Editing a nanobody against a Terrabacteria GYD domain protein

The surface this nanobody covers on its target, a GYD domain-containing protein from the Terrabacteria group, has three parts: a loop near the N-terminus, the glutamine-bearing end of a helix, and an acidic stretch around a proline. All structures and binding changes here are computed, and none is measured in the lab.

Target: MLRPIPSAREGGTEMPVYVTLIKWTDQGRKAAADLPARVAQVDQRIQQAGGKVLGNYLTMGRFDQVAVIEVPDDETAAKLAIVVAGRGNATTETLRAFTMEEMKKLI

Starting nanobody: DVQLQASGGGSVQAGGSLRLSCVASQNIFSKSANGWYRQVPGSQRERVALIRKKKLIYAGSVEGRFTISRDNAKNSIYLQMNNLKPEDSAVYYCRAGRSRIYWGQGTQVTVSS

Co-folded model of the target and the binder:
Amino acid sequence: MLRPIPSAREGGTEMPVYVTLIKWTDQGRKAAADLPARVAQVDQRIQQAGGKVLGNYLTMGRFDQVAVIEVPDDETAAKLAIVVAGRGNATTETLRAFTMEEMKKLI
Amino acid sequence: DVQLQASGGGSVQAGGSLRLSCVASQNIFSKSANGWYRQVPGSQRERVALIRKKKLIYAGSVEGRFTISRDNAKNSIYLQMNNLKPEDSAVYYCRAGRSRIYWGQGTQVTVSS
């Protein structure tokens, strides 16, 4: 029976968290009626990957939406960003995020 | 459509072990995010362990005690649960799929103190 590798974090490996900062393009603003369907499609892709949406907000100011999500790895997060960008309705900035509990293990 | 059959649940005292099995009717575990979830009545189903490609992901509450594994030749995934605690008591469901998500029927795990 294999035991966990002790040089890693003993508190376990949890699904990575990402904060996505979203700006609508001119095309996306003009097609605002389709926004609920576009969000649902992204949410479905996240769920199919085994992930979860932790929060999703319409925001005022520099960004139009902020989403906090879990997906299994950076590759999955990158593929989501590519899909969103490829539709032309929004651009994104994606931040790999660490919870406060994870931050304690890093410092 | 794919059918998933979960088994291996039962009653055990705290500190004990159980091994859950989930058998799929088709070869589905090699290409998708597969894993185990659990649910206590009145709560949402929570992710316990997941295999995606070669990455293993565990809930923090089970890390170091539970081990997920996959046998593609038998169309099966497993959850080895060691050092069980009363808070691990739940119905455990296996999950598989890509575009469509499939769930097993559930297997009850009961851990008494």

Numbering is sequential along each chain and follows no antibody scheme. Edits are always in the binder, and each step is compared with the template, meaning the best design so far.

Step 1. Scoring of p.Leu50Ser/p.Lys55Arg places its predicted binding far below the template. In CDR2, Leu50 rests on target Gly50, while Lys55 lies against target Pro72 and hydrogen-bonds to its backbone. The variant has no reliable pose. Serine may leave a gap over the glycine, or arginine may fit poorly by the proline.

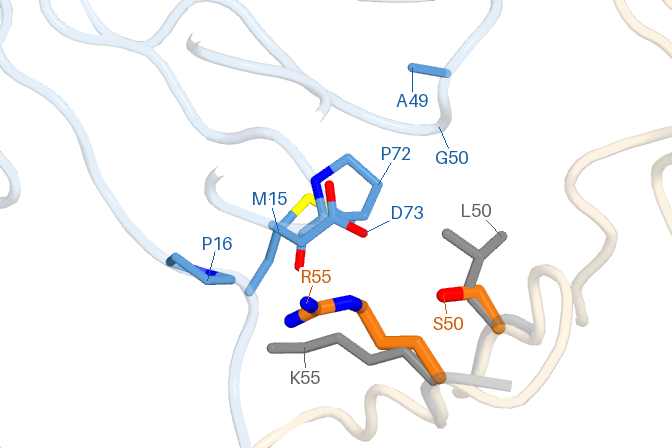
p.Leu50Ser/p.Lys55Arg is overlaid on the template's pose near target Gly50 and Pro72, with old side chains gray, new ones orange and target residues blue. In every panel, a dashed line is a polar contact in that particular model; a bond that most other predictions lack is treated as absent in the text.

Step 2. For the p.Tyr58His/p.Ser99Pro variant, predicted affinity declines sharply. The backbones of Tyr58 in CDR2 and target Thr13 are hydrogen-bonded, and Ser99 in CDR3 bonds through its backbone to target Gln48. No dependable pose emerges. Proline lacks an amide hydrogen and restricts the backbone, which could disturb CDR3, though histidine may contribute too.

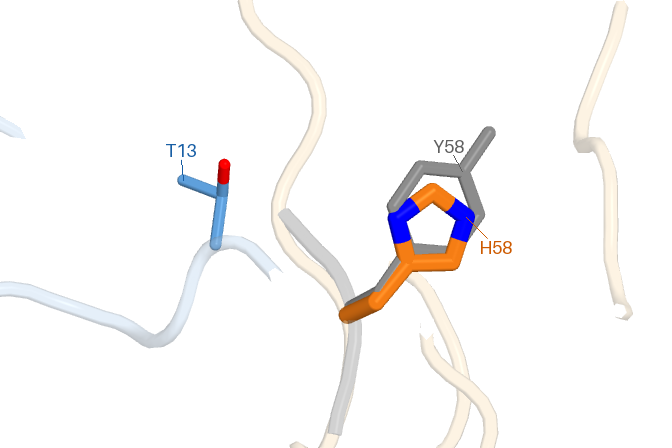
p.Tyr58His is overlaid on the template's pose beside target Thr13.

Step 3. When p.Arg52Gln/p.Arg98Lys is applied, binding should persist about unchanged. Gln52 in CDR2 keeps the arginine's contact with target Pro72 but gives up its salt bridge to target Asp73 and hydrogen bond to target Thr76. Either residue at CDR3 position 98 only grazes target Gln48. Binder Lys55 and Ile101 also lose packing. The polar contacts of Arg52 appear dispensable, and the template stays.

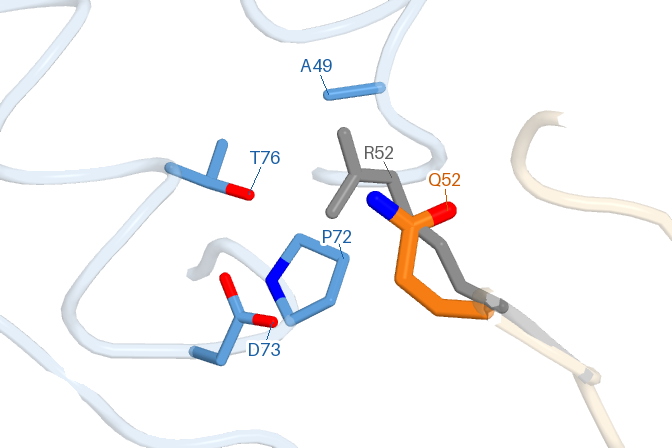
p.Arg52Gln is shown near target Pro72, Asp73 and Thr76, with the old binder laid onto the new pose.

Step 4. Prediction puts p.Lys53Asp/p.Ile101Val far beneath the template. Lys53 in CDR2 forms a salt bridge with target Glu75, despite target Lys79 nearby, and Ile101 in CDR3 leans on target Gln47. The variant cannot be placed with confidence. An aspartate facing a glutamate plausibly repels it, while the shorter valine may lose reach.

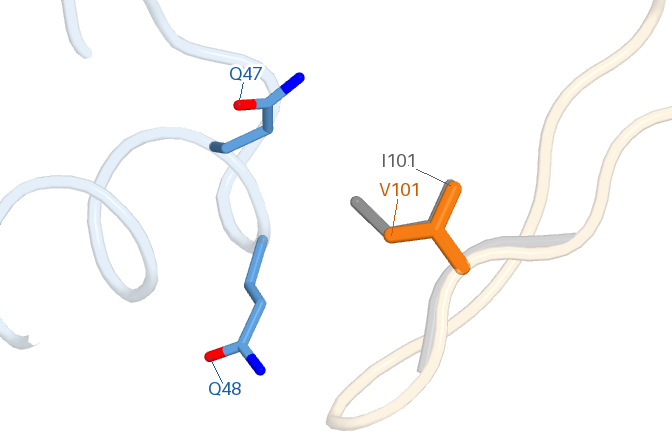
p.Ile101Val is overlaid on the template's pose by target Gln47 and Gln48.

Step 5. With p.Ala33Val/p.Ser99Gln, modelled affinity improves. Val33 in CDR1 sits on target Ala49 as the alanine did, and Gln99 preserves the backbone hydrogen bond to target Gln48. Binder Gly60 loses its bond to target Glu14, and Ile101 eases off target Gln47. Valine may fill the nonpolar spot better, but neither edit is tested alone. Both enter the template.

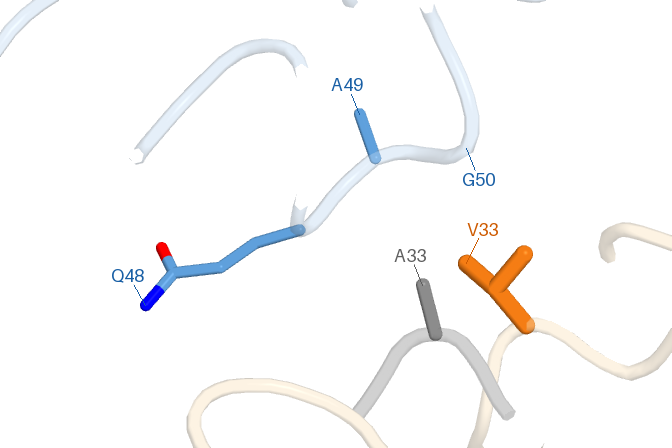
p.Ala33Val is shown against target Gln48, Ala49 and Gly50.

Step 6. Once p.Tyr58Gln/p.Ile101Gln is applied, binding is expected to weaken greatly. In the template, Tyr58 covers target Gly12 as well as bonding to target Thr13, whereas Ile101 only brushes target Gln47 and Gln48. The variant finds no convincing pose. Removing a flat ring from an exposed glycine seems the likelier cost, given how little Ile101 touches.

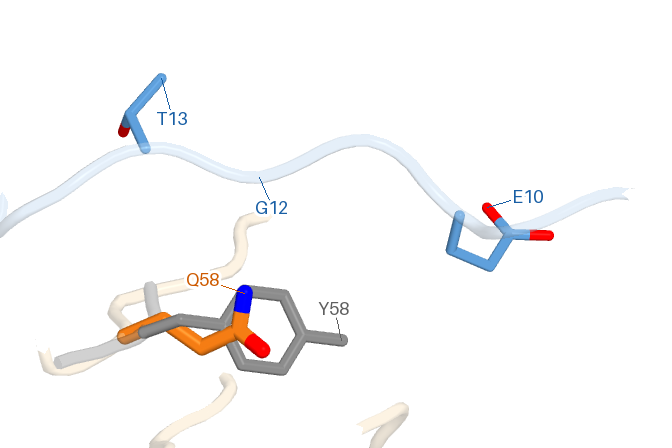
p.Tyr58Gln is overlaid on the template's pose near target Gly12 and Thr13.

Step 7. Scoring of p.Leu56Met/p.Tyr58Trp places predicted binding below the template. Both original CDR2 residues bond backbone to backbone with target Thr13, and both replacements merely skim that loop. The pose shifts, costing binder Lys53 its salt bridge to target Glu75 and Ile57 its contact with target Glu14. Side chains can evidently matter even where the backbone makes the bond, perhaps by positioning it.

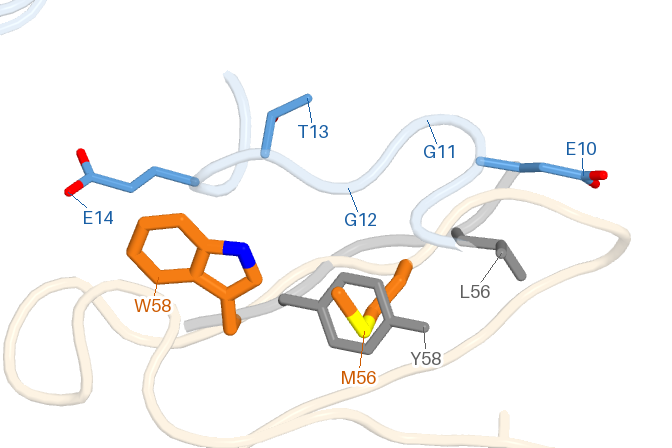
p.Leu56Met/p.Tyr58Trp is shown along target Gly12, Thr13 and Glu14.

Step 8. For the p.Arg52Phe/p.Gln99Glu variant, predicted affinity rises. Phe52 drops the arginine's polar links to target Asp73 and Thr76, keeps target Pro72 and adds target Ala49. Glu99 retains the backbone bond to target Gln48. A ring spanning two nonpolar residues is a reasonable explanation, although the glutamate's share is unknown. Both edits are carried forward.

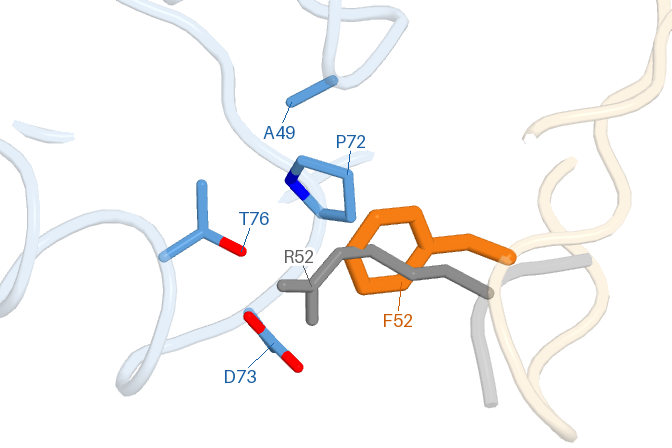
p.Arg52Phe is shown among target Ala49, Pro72, Asp73 and Thr76.

Step 9. When p.Phe52Trp/p.Lys53Ser is applied, binding should weaken considerably. Trp52 leaves target Ala49 for target Met15 and hydrogen-bonds to the backbone of target Pro72. Ser53 makes no lasting contact, where the template's lysine pairs with target Asp73 and Glu75. The binder shifts, and Arg98 now reaches target Asp73 and Thr76 without making up the loss. Extra bulk and missing charge could both contribute.

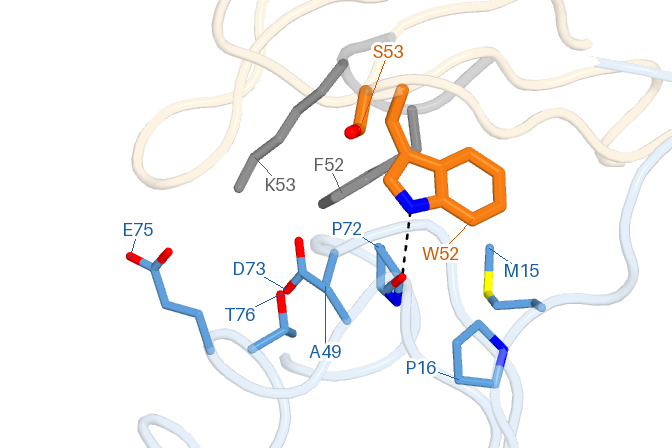
p.Phe52Trp/p.Lys53Ser is shown with target Met15, Ala49, Pro72, Asp73 and Glu75.

Step 10. The computed result for p.Lys55Gly/p.Arg95Gly falls far below the template. Lys55 hydrogen-bonds to the backbone of target Pro72, and Arg95 in CDR3 to the backbones of target Gln47 and Gln48. Neither glycine holds a contact, and the pose moves, taking binder Val33 and Phe52 off target Ala49. The long basic side chains probably anchor the binder on exposed carbonyls.

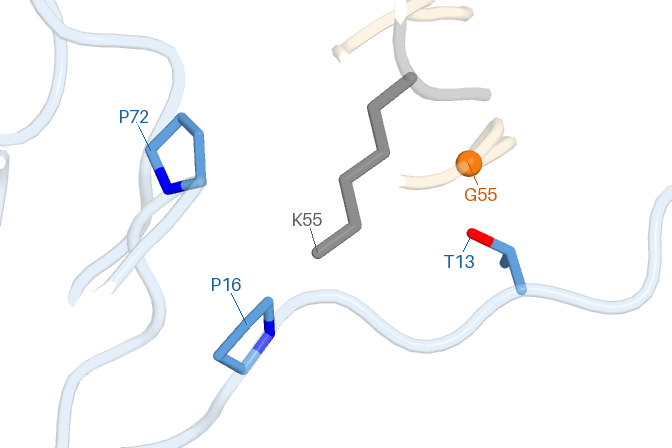
p.Lys55Gly is shown near target Thr13, Pro16 and Pro72.

Step 11. With p.Phe52His/p.Lys54Gln, predicted affinity declines. His52 still meets target Pro72 but no longer target Ala49. Position 54 in CDR2 has no stable target contact as lysine or glutamine. That points tentatively to the smaller, more polar ring, which seems unable to span the nonpolar patch.

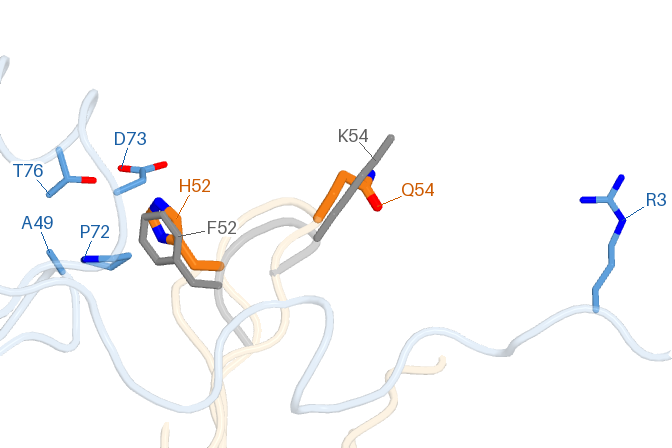
p.Phe52His/p.Lys54Gln is shown with target Ala49, Pro72 and Asp73.

Step 12. On applying p.Val33Tyr/p.Leu56Met, binding is expected to weaken sharply. Tyr33 keeps target Ala49, reaches target Pro72 and hydrogen-bonds to target Thr76, but binder Phe52 loses both its packing partners. Met56 again lacks leucine's backbone bond to target Thr13. The tyrosine appears to compete with Phe52 for the same surface, so its new contacts come at a price.

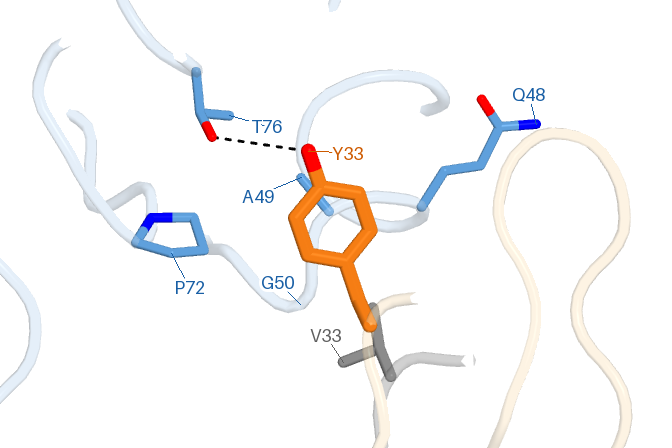
p.Val33Tyr is shown beside target Ala49, Pro72 and Thr76.

Step 13. Scoring of p.Lys53Asp/p.Lys55Asn puts predicted binding far under the template. The edits remove the lysine paired with target Asp73 and Glu75 and the one bonded to target Pro72. No trustworthy pose results. As in step 4, aspartate probably meets repulsion, and asparagine may be too short to reach the proline's backbone.

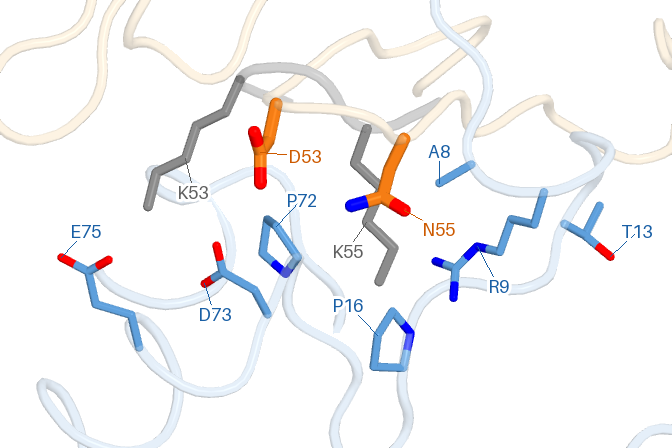
p.Lys53Asp/p.Lys55Asn is shown with target Pro72, Asp73 and Glu75.

Step 14. For the p.Val33Gln/p.Tyr58His variant, modelled affinity drops steeply. Polar glutamine replaces the valine on target Ala49, and histidine replaces the tyrosine on target Gly12 and Thr13. The pose is too uncertain to read new contacts. Histidine at 58 has now accompanied a large loss with two different partners, which makes it a suspect without isolating it.

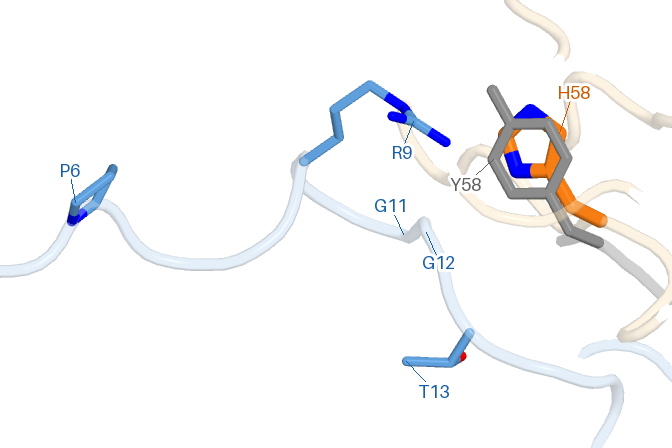
p.Tyr58His is shown near target Gly11, Gly12 and Thr13.

Step 15. When p.Lys54Leu/p.Leu56Ile is applied, binding should weaken. Leu54 just brushes target Ala8, where lysine had no steady partner. Ile56 only grazes target Thr13, losing leucine's backbone bond. Since methionine loses it too, the fit at 56 seems to depend on leucine's particular shape as well as its nonpolar character.

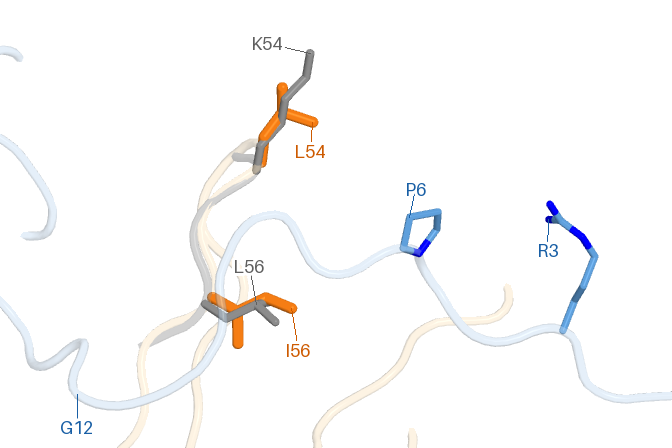
p.Lys54Leu/p.Leu56Ile is shown near target Arg3, Pro6 and Gly12.

Step 16. Prediction ranks p.Ile51Ala/p.Tyr58Met far below the template. Position 51 in CDR2 has no steady target contact before or after, and Met58 keeps tyrosine's contacts with target Gly12 and Thr13. Yet the pose shifts, pulling binder Phe52 off target Ala49 and Ile57 off target Pro72. Contacts at the edited sites don't explain this, though Ile51 may support the loop from within.

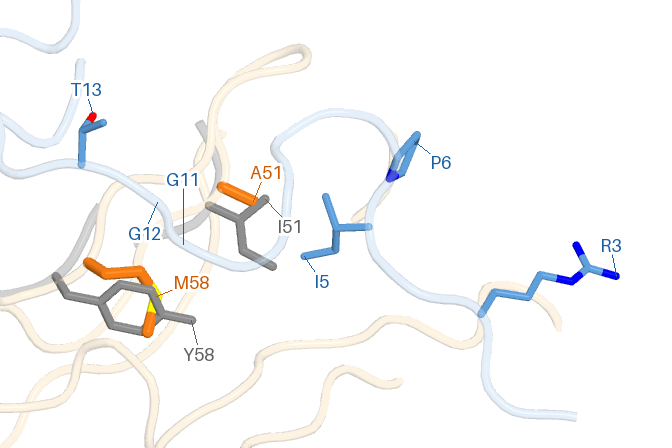
p.Ile51Ala/p.Tyr58Met is shown with target Ile5, Gly12 and Thr13.

Step 17. With p.Leu50Trp/p.Lys55Val, predicted affinity declines greatly. Leu50 lies on target Gly50 and Lys55 bonds to target Pro72, but the variant yields no credible pose. Tryptophan may crowd the glycine, and valine's side chain cannot donate a hydrogen bond. Together with step 1, this suggests little tolerance in at least one of these positions.

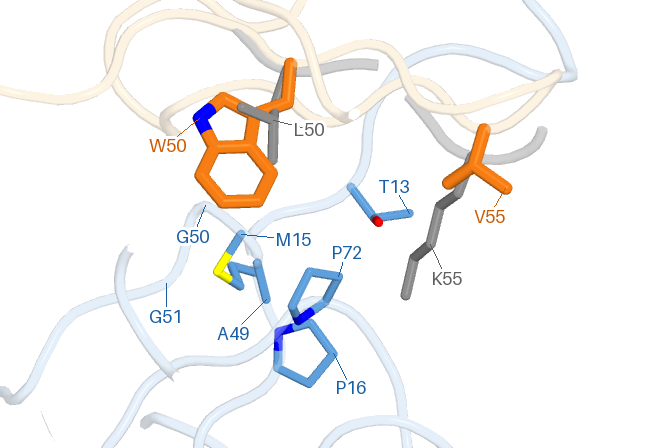
p.Leu50Trp/p.Lys55Val is overlaid on the template's pose near target Gly50 and Pro72.

Step 18. Once p.Leu56Ser/p.Ile57Leu is applied, binding is expected to weaken substantially. Ser56 loses the backbone bond to target Thr13. Leu57 in CDR2 keeps isoleucine's contacts with target Met15 and Pro72 but trades target Glu14 for Thr13, and binder Phe52 leaves target Ala49. The loop apparently seats differently, through either edit or both.

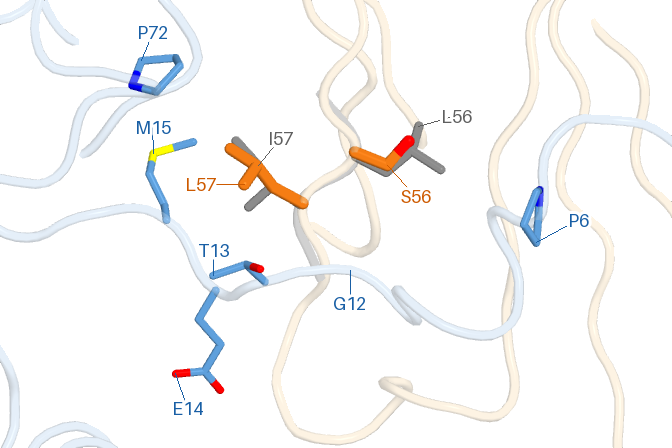
p.Leu56Ser/p.Ile57Leu is shown with target Thr13, Glu14, Met15 and Pro72.

Step 19. Scoring of p.Val33Asp/p.Ile57Phe places predicted binding far below the template. Asp33 gives up valine's contact with target Ala49. Phe57 keeps isoleucine's partners and spreads onto target Thr13 and Pro16, while binder Lys55 and Tyr58 lose their hydrogen bonds and Phe52 slips off target Ala49. A charge probably suits that alanine poorly, and the ring may wedge its neighbours away.

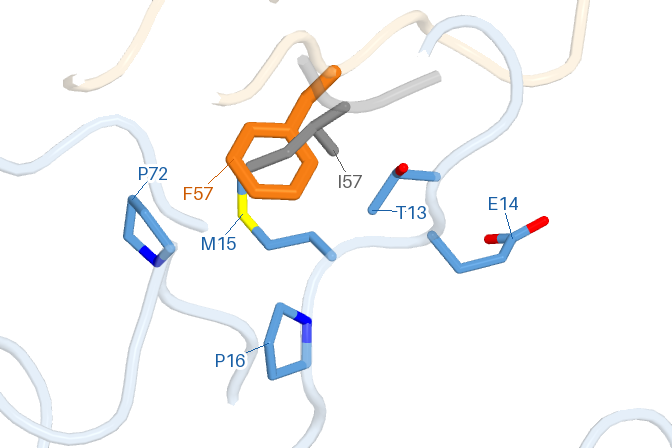
p.Ile57Phe is shown against target Thr13, Glu14, Met15, Pro16 and Pro72.

The best design overall comes from step 8 and carries p.Ala33Val/p.Arg52Phe/p.Ser99Glu relative to the start. Its predicted binding is far better than the starting nanobody's, with moderate confidence in the modelled interface.

Final nanobody: DVQLQASGGGSVQAGGSLRLSCVASQNIFSKSVNGWYRQVPGSQRERVALIFKKKLIYAGSVEGRFTISRDNAKNSIYLQMNNLKPEDSAVYYCRAGRERIYWGQGTQVTVSS

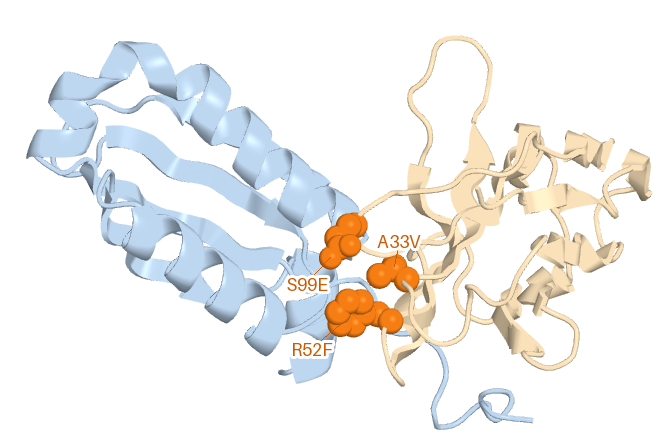
The whole final complex shows the target in pale blue and the binder in pale orange, with side chains that differ from the start as orange spheres.

So what does this target want? Edits came in pairs, so single-position preferences are inferences. The predictions favor nonpolar cover of target Ala49 and Pro72, from a compact valine at binder position 33 and a phenylalanine at 52. Around that patch they favor basic binder residues: Lys53 for target Asp73 and Glu75, Lys55 for the backbone of target Pro72, and Arg95 for the helix end at target Gln47 and Gln48. Framework Arg47, never edited, pairs with target Glu70.

Along the target's N-terminal loop, the predictions favor keeping binder Leu56, Ile57 and Tyr58, which supply backbone bonds to target Thr13 and packing on target Gly12, Glu14 and Met15. Binder Leu50 is best left on target Gly50. Position 99 bonds through its backbone and accepts serine, glutamine or glutamate.

The things to avoid, by these predictions, are proline at binder position 99, an acid at 53, bulky or polar residues at 33, and larger side chains that gain contacts by displacing their neighbours.